Engineer: The target is a DUF306 domain-containing protein from Neoroseomonas: MPLSRRSAMLACLALTAAPAAFAQAPSNLSGHWRTDAIGAARLPATPHPDITFGAEGRAYGSSGCSRFMGGFTLDGAALRFDPIAGTRMACEPPAMEVEQRFLDALAAVRGWRLEGPALLLTDGTGATVLRLLRAEAG

The starting binder is a nanobody, numbered sequentially along its chain: QVQLVESGGGLVQAGGSLRLSCVVSGSFSDLYFMGWYRQAPGKQRELVAAIESLGITQYVDSVKGRFTISKDNAKKTVYLQMNSLKPEDTADYFCNLLILGARNPEVWGQGTQVTVSS

Backbone model:
């Protein structure tokens, strides 16, 4: 948490002196990813939500039924999404259920790591809530 | 604040075309969804088409190939071109703006009636 301009000189401890920088996803995180699993549950044949980690801490994609967009913050292996906004498309099951599971999982994300070709998004206990693979062109 | 003004609704025969417009006034962030929802009598409001700030579009299956959403950033206007209209397209059509990160993130227009006669 950066020091506020108003209180920097009065009572702030120098616990963290690192300068604030724009959150840019590193090259091994940035780009387009397709969901392979949500938690332990296997996805149906369709839909498979996707997410792009874009410029300036912006993520966007498909939750399986609706489009979504939201901010994210990144500090090393720590990752957190801001509240996600999305369209409210009405879809038949299983797409609506996949959408809810995907959005719930995004809200729980607190970290990330790579495991081979997979991106694992993890919750506060370190449990994987989303497993993704890089999306091919398109 | 941000306001939406729709126009372009009316009565049209089946097979005809209409173009809806939604003019946005006011300032808002560059991260948003805009779209058209419709509500027929006795039914819930449903998304028809959306366009996001990055230009990606989405359509409900029943209008794919017939309706086109587009935007003109200079005019701050979102359009819905409706071709090959069917009686089941009869509804009130509402423009919607959803602004990411705003305290009051959602803005609705007043609606414009589209009636498609057989």

Analyst: All structures and effects on binding here are a prediction model's informed guesses rather than measurements.

Engineer: The first candidate is L31->S in CDR1, where the leucine rests against target R58 and M69. Is it a better binder than the starting design?

Analyst: Yes, it is predicted to be better, and it becomes the running best. S31 hydrogen-bonds to target R58, suggesting that a small polar group suits the arginine's surroundings.

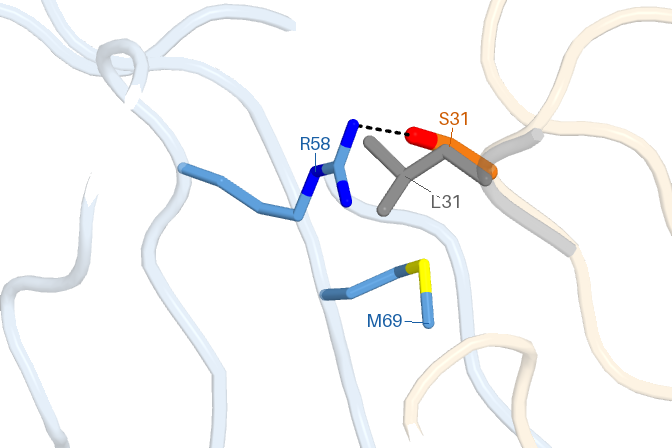
L31->S beside target R58 and M69, with the old side chain gray, the new one orange and target residues blue. The close-ups each come from a single predicted structure, whose polar contacts are dashed; the text goes by what most predictions agree on, which may be fewer bonds.

Engineer: In CDR1, F33 lies across target R67, F68, M69, G86 and T87. How should F33->L compare with the running best?

Analyst: Binding is likely to be severely impaired. No reliable pose emerges, but leucine probably cannot cover this patch as the broad aromatic ring does.

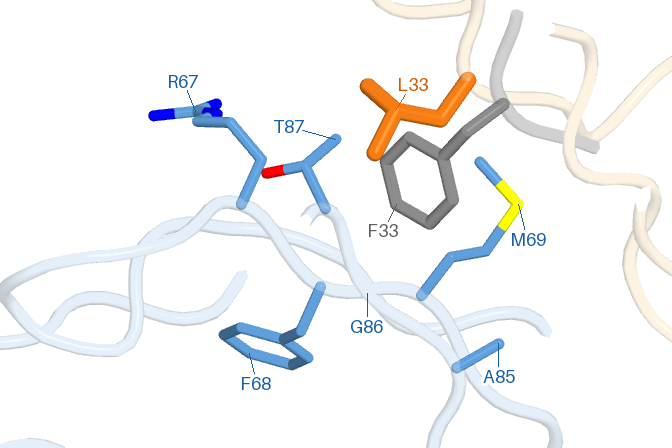
F33->L with target R67, F68, M69, A85, G86 and T87.

Engineer: L100 in CDR3 touches target M69 and G70. What is the expected outcome of L100->A?

Analyst: Probably improved binding, so the replacement is kept. A100 still touches target M69, while binder L98 and N104 gain contact with target A85, and N104 hydrogen-bonds to the target's P83 backbone. The smaller side chain may let CDR3 settle against that loop.

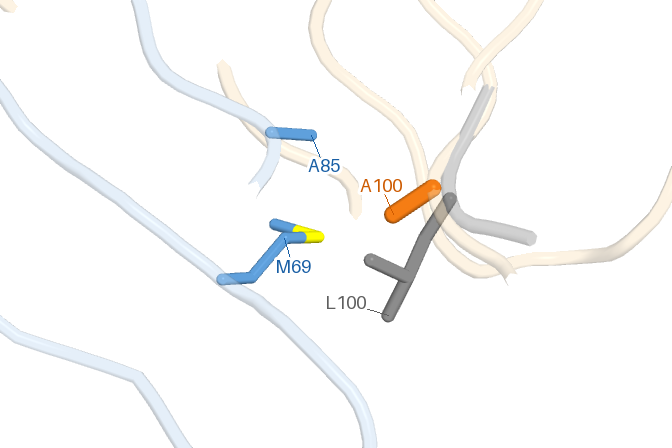
L100->A near target M69 and A85, with the old binder laid onto the new pose.

Engineer: S31 bonds to target R58, and F33 covers target R67 to M69 and A85 to T87. True or false: S31->L/F33->L would outperform the running best.

Analyst: False, it is predicted to fall far short. L31 regains its original contacts, but L33 reaches only target M69 and G86. Earlier comparisons disfavor each leucine separately, so both probably contribute.

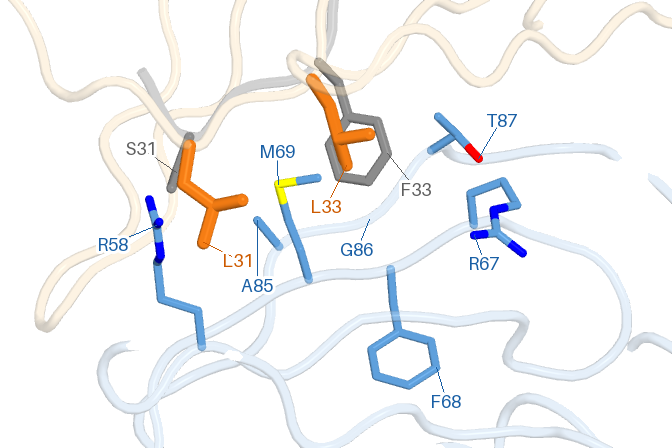
S31->L/F33->L with target R58, R67 to M69 and A85 to T87.

Engineer: L98 in CDR3 sits against target A85 and G86. Is L98->H going to bind worse?

Analyst: Yes, the prediction is worse. H98 keeps target A85 and hydrogen-bonds to the G86 backbone. However, binder A100 loses target M69, and binder N104 loses target P83 and A85. Those losses may outweigh the new bond and the contacts gained by binder Y37 and L54.

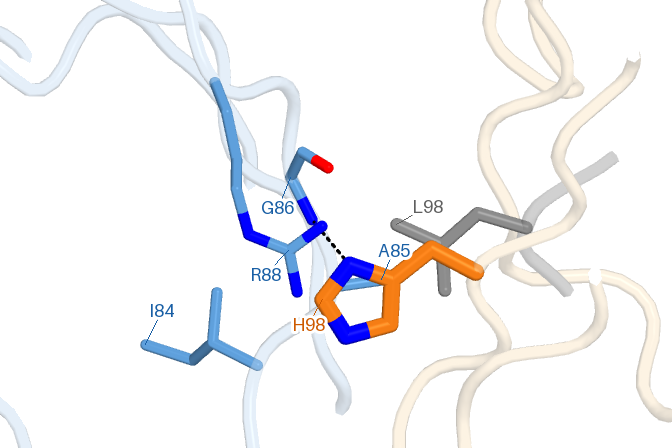
L98->H with target I84, A85, G86 and R88.

Engineer: F33->L/Q58->N changes the ring spanning the target's strand and loop, along with a CDR2 glutamine. That glutamine touches target R67 and M89 and hydrogen-bonds to T87 and the C65 backbone. Is this a better binder?

Analyst: No, it is predicted to be far poorer, and its pose is too uncertain to interpret. F33->L alone already causes a large drop, so the effect of shortening the glutamine is unknown.

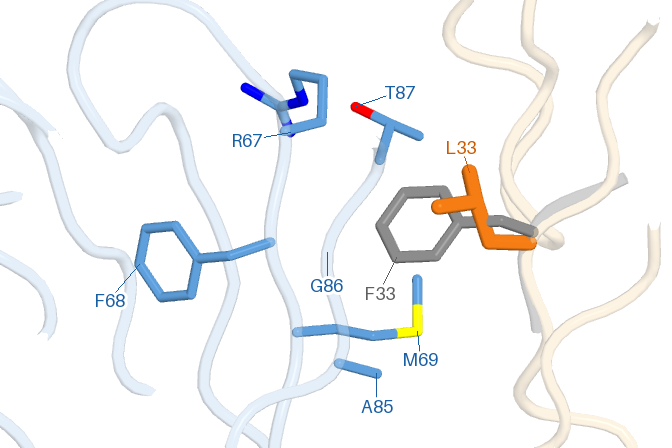
F33->L with target R67 to M69 and A85 to T87, the candidate laid onto the earlier design's pose.

Engineer: Y32 in CDR1 only grazes target M69, while L54 in CDR2 leans on target Y60. How does Y32->R/L54->V compare with the running best?

Analyst: Binding is likely much weaker. Both new residues keep those contacts, but binder L47 loses target R88, and binder N104 loses target P83 and A85. Extra positive charge may be unwelcome near this arginine-rich site, or valine may be too short; the two effects cannot be separated.

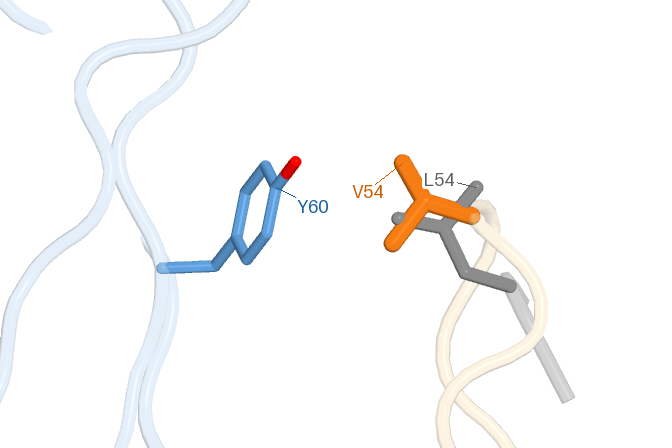
L54->V beside target Y60.

Engineer: Y59 in CDR2 just brushes target M89. What is expected from Y59->F?

Analyst: Probably unchanged binding, so the tyrosine stays. F59 brushes the same methionine, and the hydroxyl appears dispensable, although some contacts shift and binder Q58 loses its bond to the target's C65 backbone.

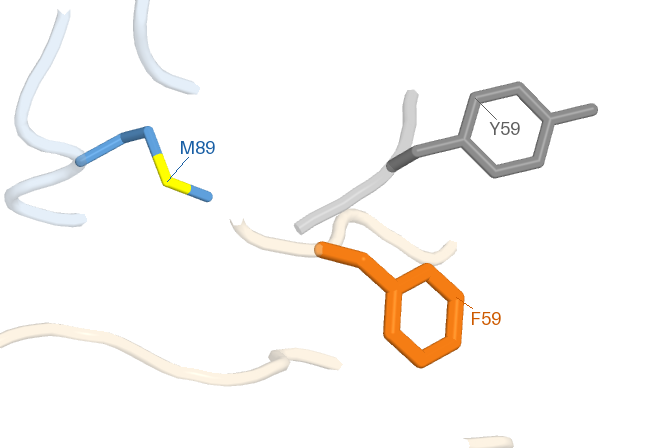
Y59->F beside target M89.

Engineer: I99 in CDR3 has no consistent contact with the target. True or false: I99->V would beat the running best.

Analyst: False, the two are predicted to tie, and I99 stays. Valine also makes no lasting contact, which probably explains why losing a methyl group matters little.

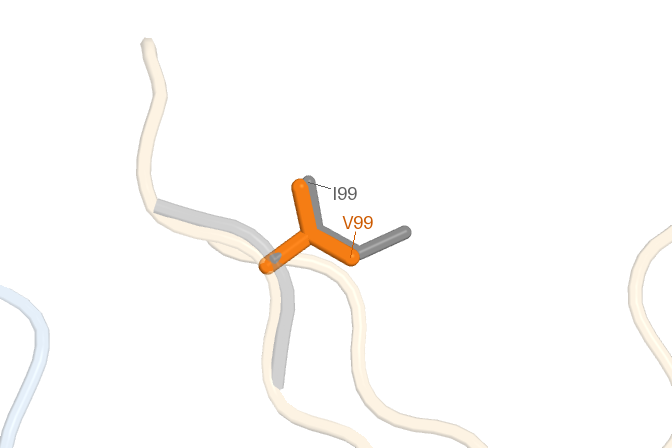
I99->V, with no target residue close enough to draw.

Engineer: In CDR3, L98 touches target A85 and G86, while R103 has no stable target partner. Is L98->H/R103->P going to bind worse?

Analyst: No, it is predicted to bind better, and both replacements carry forward. H98 touches target A85 and bonds to the G86 backbone, and framework Y37 bonds to the target's R88 backbone, though binder E52 loses its salt bridge to target R67. Since L98->H alone fares worse, R103->P makes the difference in this pairing, despite making no regular contact. Proline may stiffen CDR3 in a shape that suits histidine, or removing arginine may ease charge repulsion.

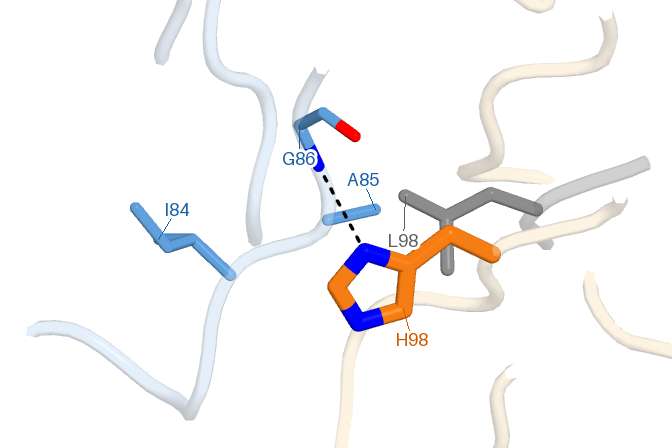
L98->H with target I84, A85 and G86.

Engineer: H98 now holds target A85 and G86, and G101 in CDR3 shares a backbone-to-backbone hydrogen bond with target P83. Is H98->V/G101->I a better binder?

Analyst: No, it is modelled as much poorer. V98 keeps target A85, but both hydrogen bonds disappear and I101 finds no steady partner. Valine's side chain cannot hydrogen-bond, and isoleucine may disallow a backbone shape open to glycine, so either could be responsible.

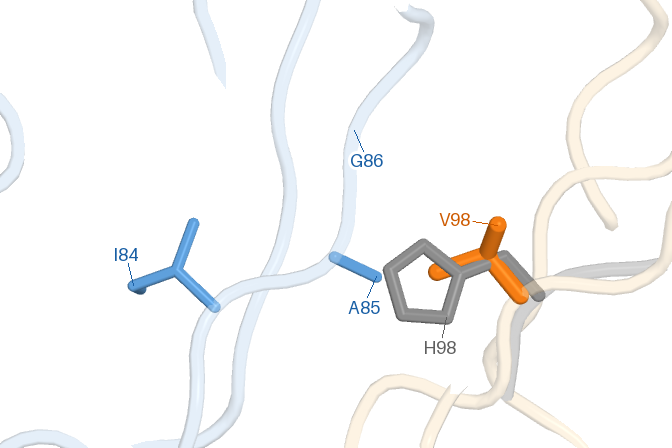
H98->V with target I84, A85 and G86.

Engineer: D30 in CDR1 bonds through its backbone to target R58, and binder L54 now contacts target R58, Y60 and M69. How should D30->E/L54->T fare against the running best?

Analyst: Binding is likely to be greatly impaired. E30 loses steady contact, and T54 only skims target M69. A short, polar threonine may fill leucine's place poorly, though the loss at position 30 could matter too.

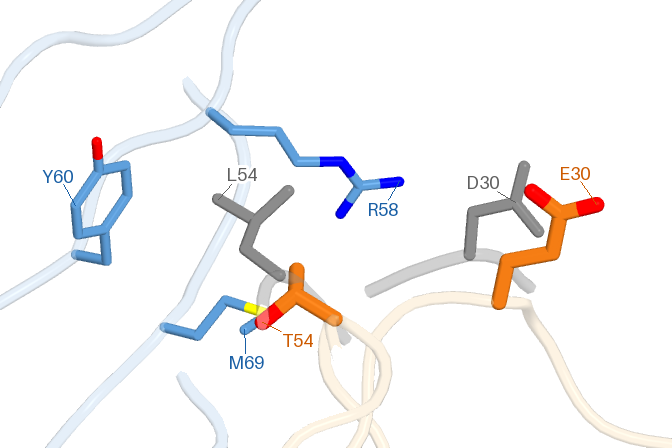
D30->E/L54->T with target R58, Y60 and M69.

Engineer: Binder I99 now lightly touches target A85. What is the expected outcome of I99->M?

Analyst: Probably no change in binding, so it is not kept. Methionine makes the same marginal contact, again suggesting that this side chain contributes little.

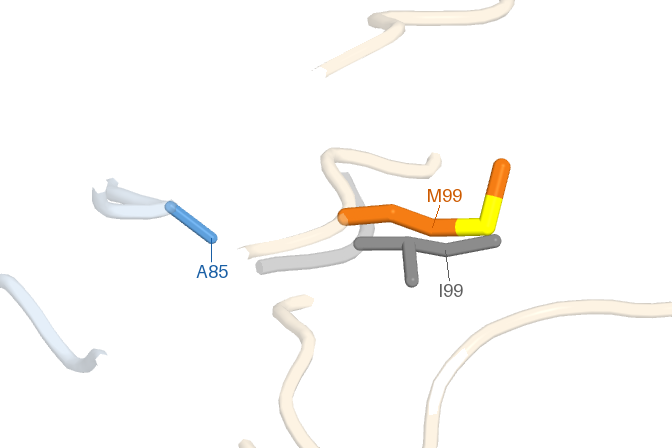
I99->M beside target A85.

Engineer: Binder L54 rests on target R58, Y60 and M69, while N104 in CDR3 touches target P83 and bonds to the I84 backbone. True or false: L54->G/N104->G would outperform the running best.

Analyst: False, it is expected to do far worse. Neither glycine keeps a hold on the target. Removing both side chains sacrifices packing and may loosen both loops, though each one's share is unknown.

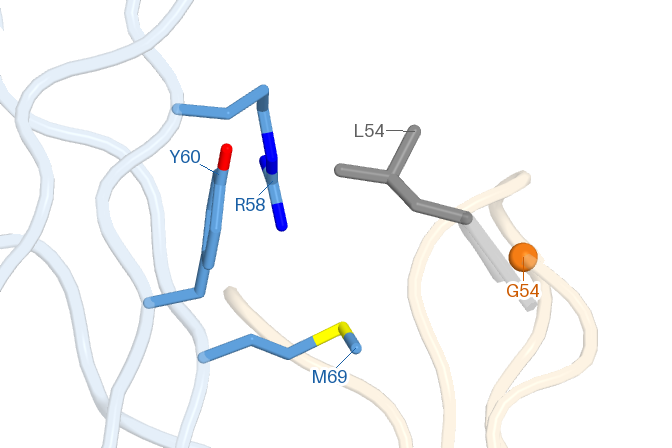
L54->G with target R58, Y60 and M69.

Engineer: E52 in CDR2 lies against target M69. Is E52->F going to bind worse?

Analyst: Yes, it is predicted to be worse. F52 reaches target R67, F68, M69 and T87, but binder F33 loses the first three of those. The new ring seems to compete for surface already covered.

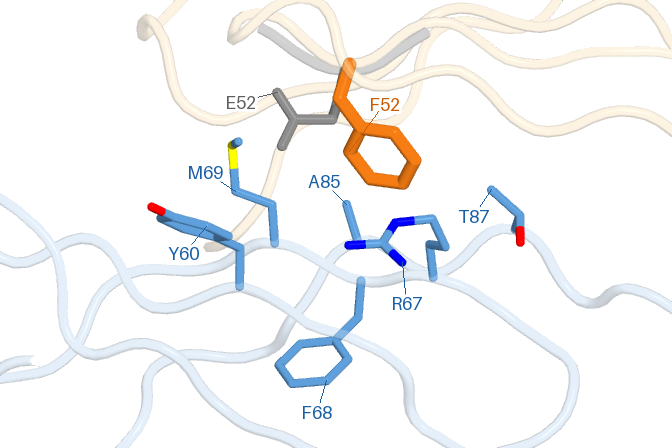
E52->F with target Y60, R67, F68, M69, A85 and T87.

Engineer: Binder F33 spans target R67 to M69 and A85 to T87, while binder Y59 hardly reaches target M89. Is F33->M/Y59->R a better binder?

Analyst: No, its computed binding is far poorer. M33 retains only target R67, A85 and G86, and R59 remains peripheral. This fits a need for the ring at position 33, but the added positive charge may also hurt.

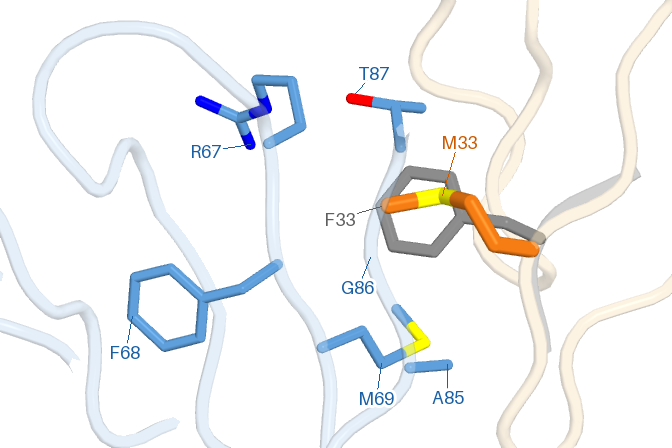
F33->M with target R67 to M69 and A85 to T87.

Engineer: Returning to binder E52, against target M69, how does E52->L compare with the running best?

Analyst: Binding is likely far weaker. L52 still touches target M69, but binder S31, I56 and A100 lose target M69, R67 and A85, respectively. Both hydrophobic replacements fare worse, so glutamate's charge may suit the nearby arginines even without a steady salt bridge. The contacts do not clearly explain why leucine costs more.

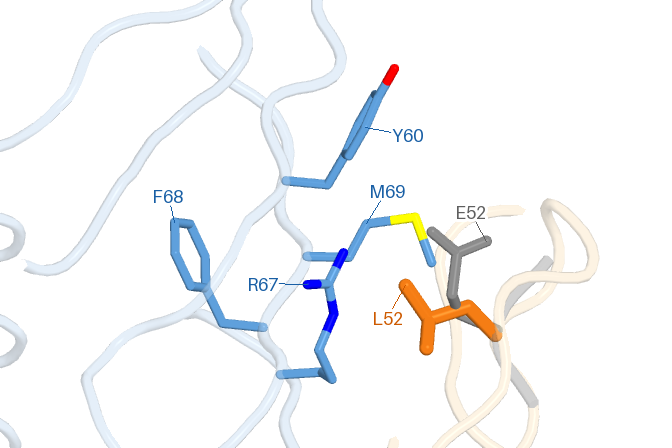
E52->L with target Y60, R67, F68 and M69.

Engineer: Which design is best overall?

Analyst: The one carrying L31->S/L98->H/L100->A/R103->P. It is predicted to bind far better than the start, with a confidently modelled interface. Its sequence is: QVQLVESGGGLVQAGGSLRLSCVVSGSFSDSYFMGWYRQAPGKQRELVAAIESLGITQYVDSVKGRFTISKDNAKKTVYLQMNSLKPEDTADYFCNLHIAGAPNPEVWGQGTQVTVSS

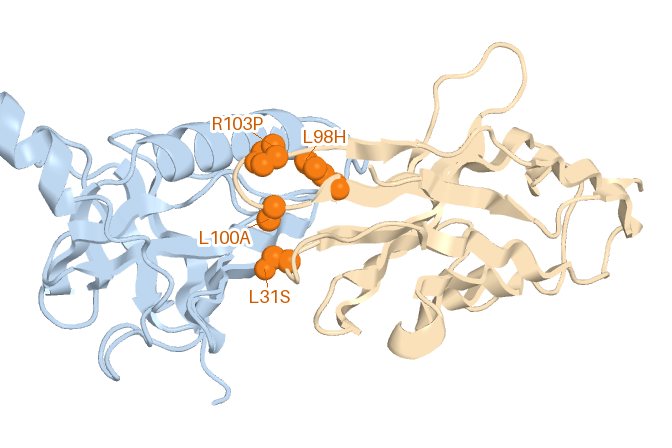
The final complex, with the target pale blue, the binder pale orange and side chains that differ from the start as orange spheres.

Engineer: What does this target want from a binder?

Analyst: The predictions favor an aromatic F33 bridging the target's R67 to M69 strand and A85 to T87 loop, with a small polar S31 and an acidic E52. They also appear to favor leucine's bulk at binder position 54, against target R58, Y60 and M69, although that position only ever changes alongside another.

In CDR3, they favor a small A100, and H98 when paired with P103. The target's loop offers backbone hydrogen bonds at P83, I84, G86 and R88, met by binder G101, N104, H98 and Y37, respectively. Binder Q58 bonds to target C65 and T87, and binder E106 forms a salt bridge with target R88, though neither is tested alone.

Binder positions 59 and 99 tolerate conservative replacements without gain. The predictions argue against losing the ring at 33 or putting a hydrophobic residue at 52. Less directly, they argue against shrinking L54, disrupting CDR3's hydrogen bonds or adding arginines near this positively charged site.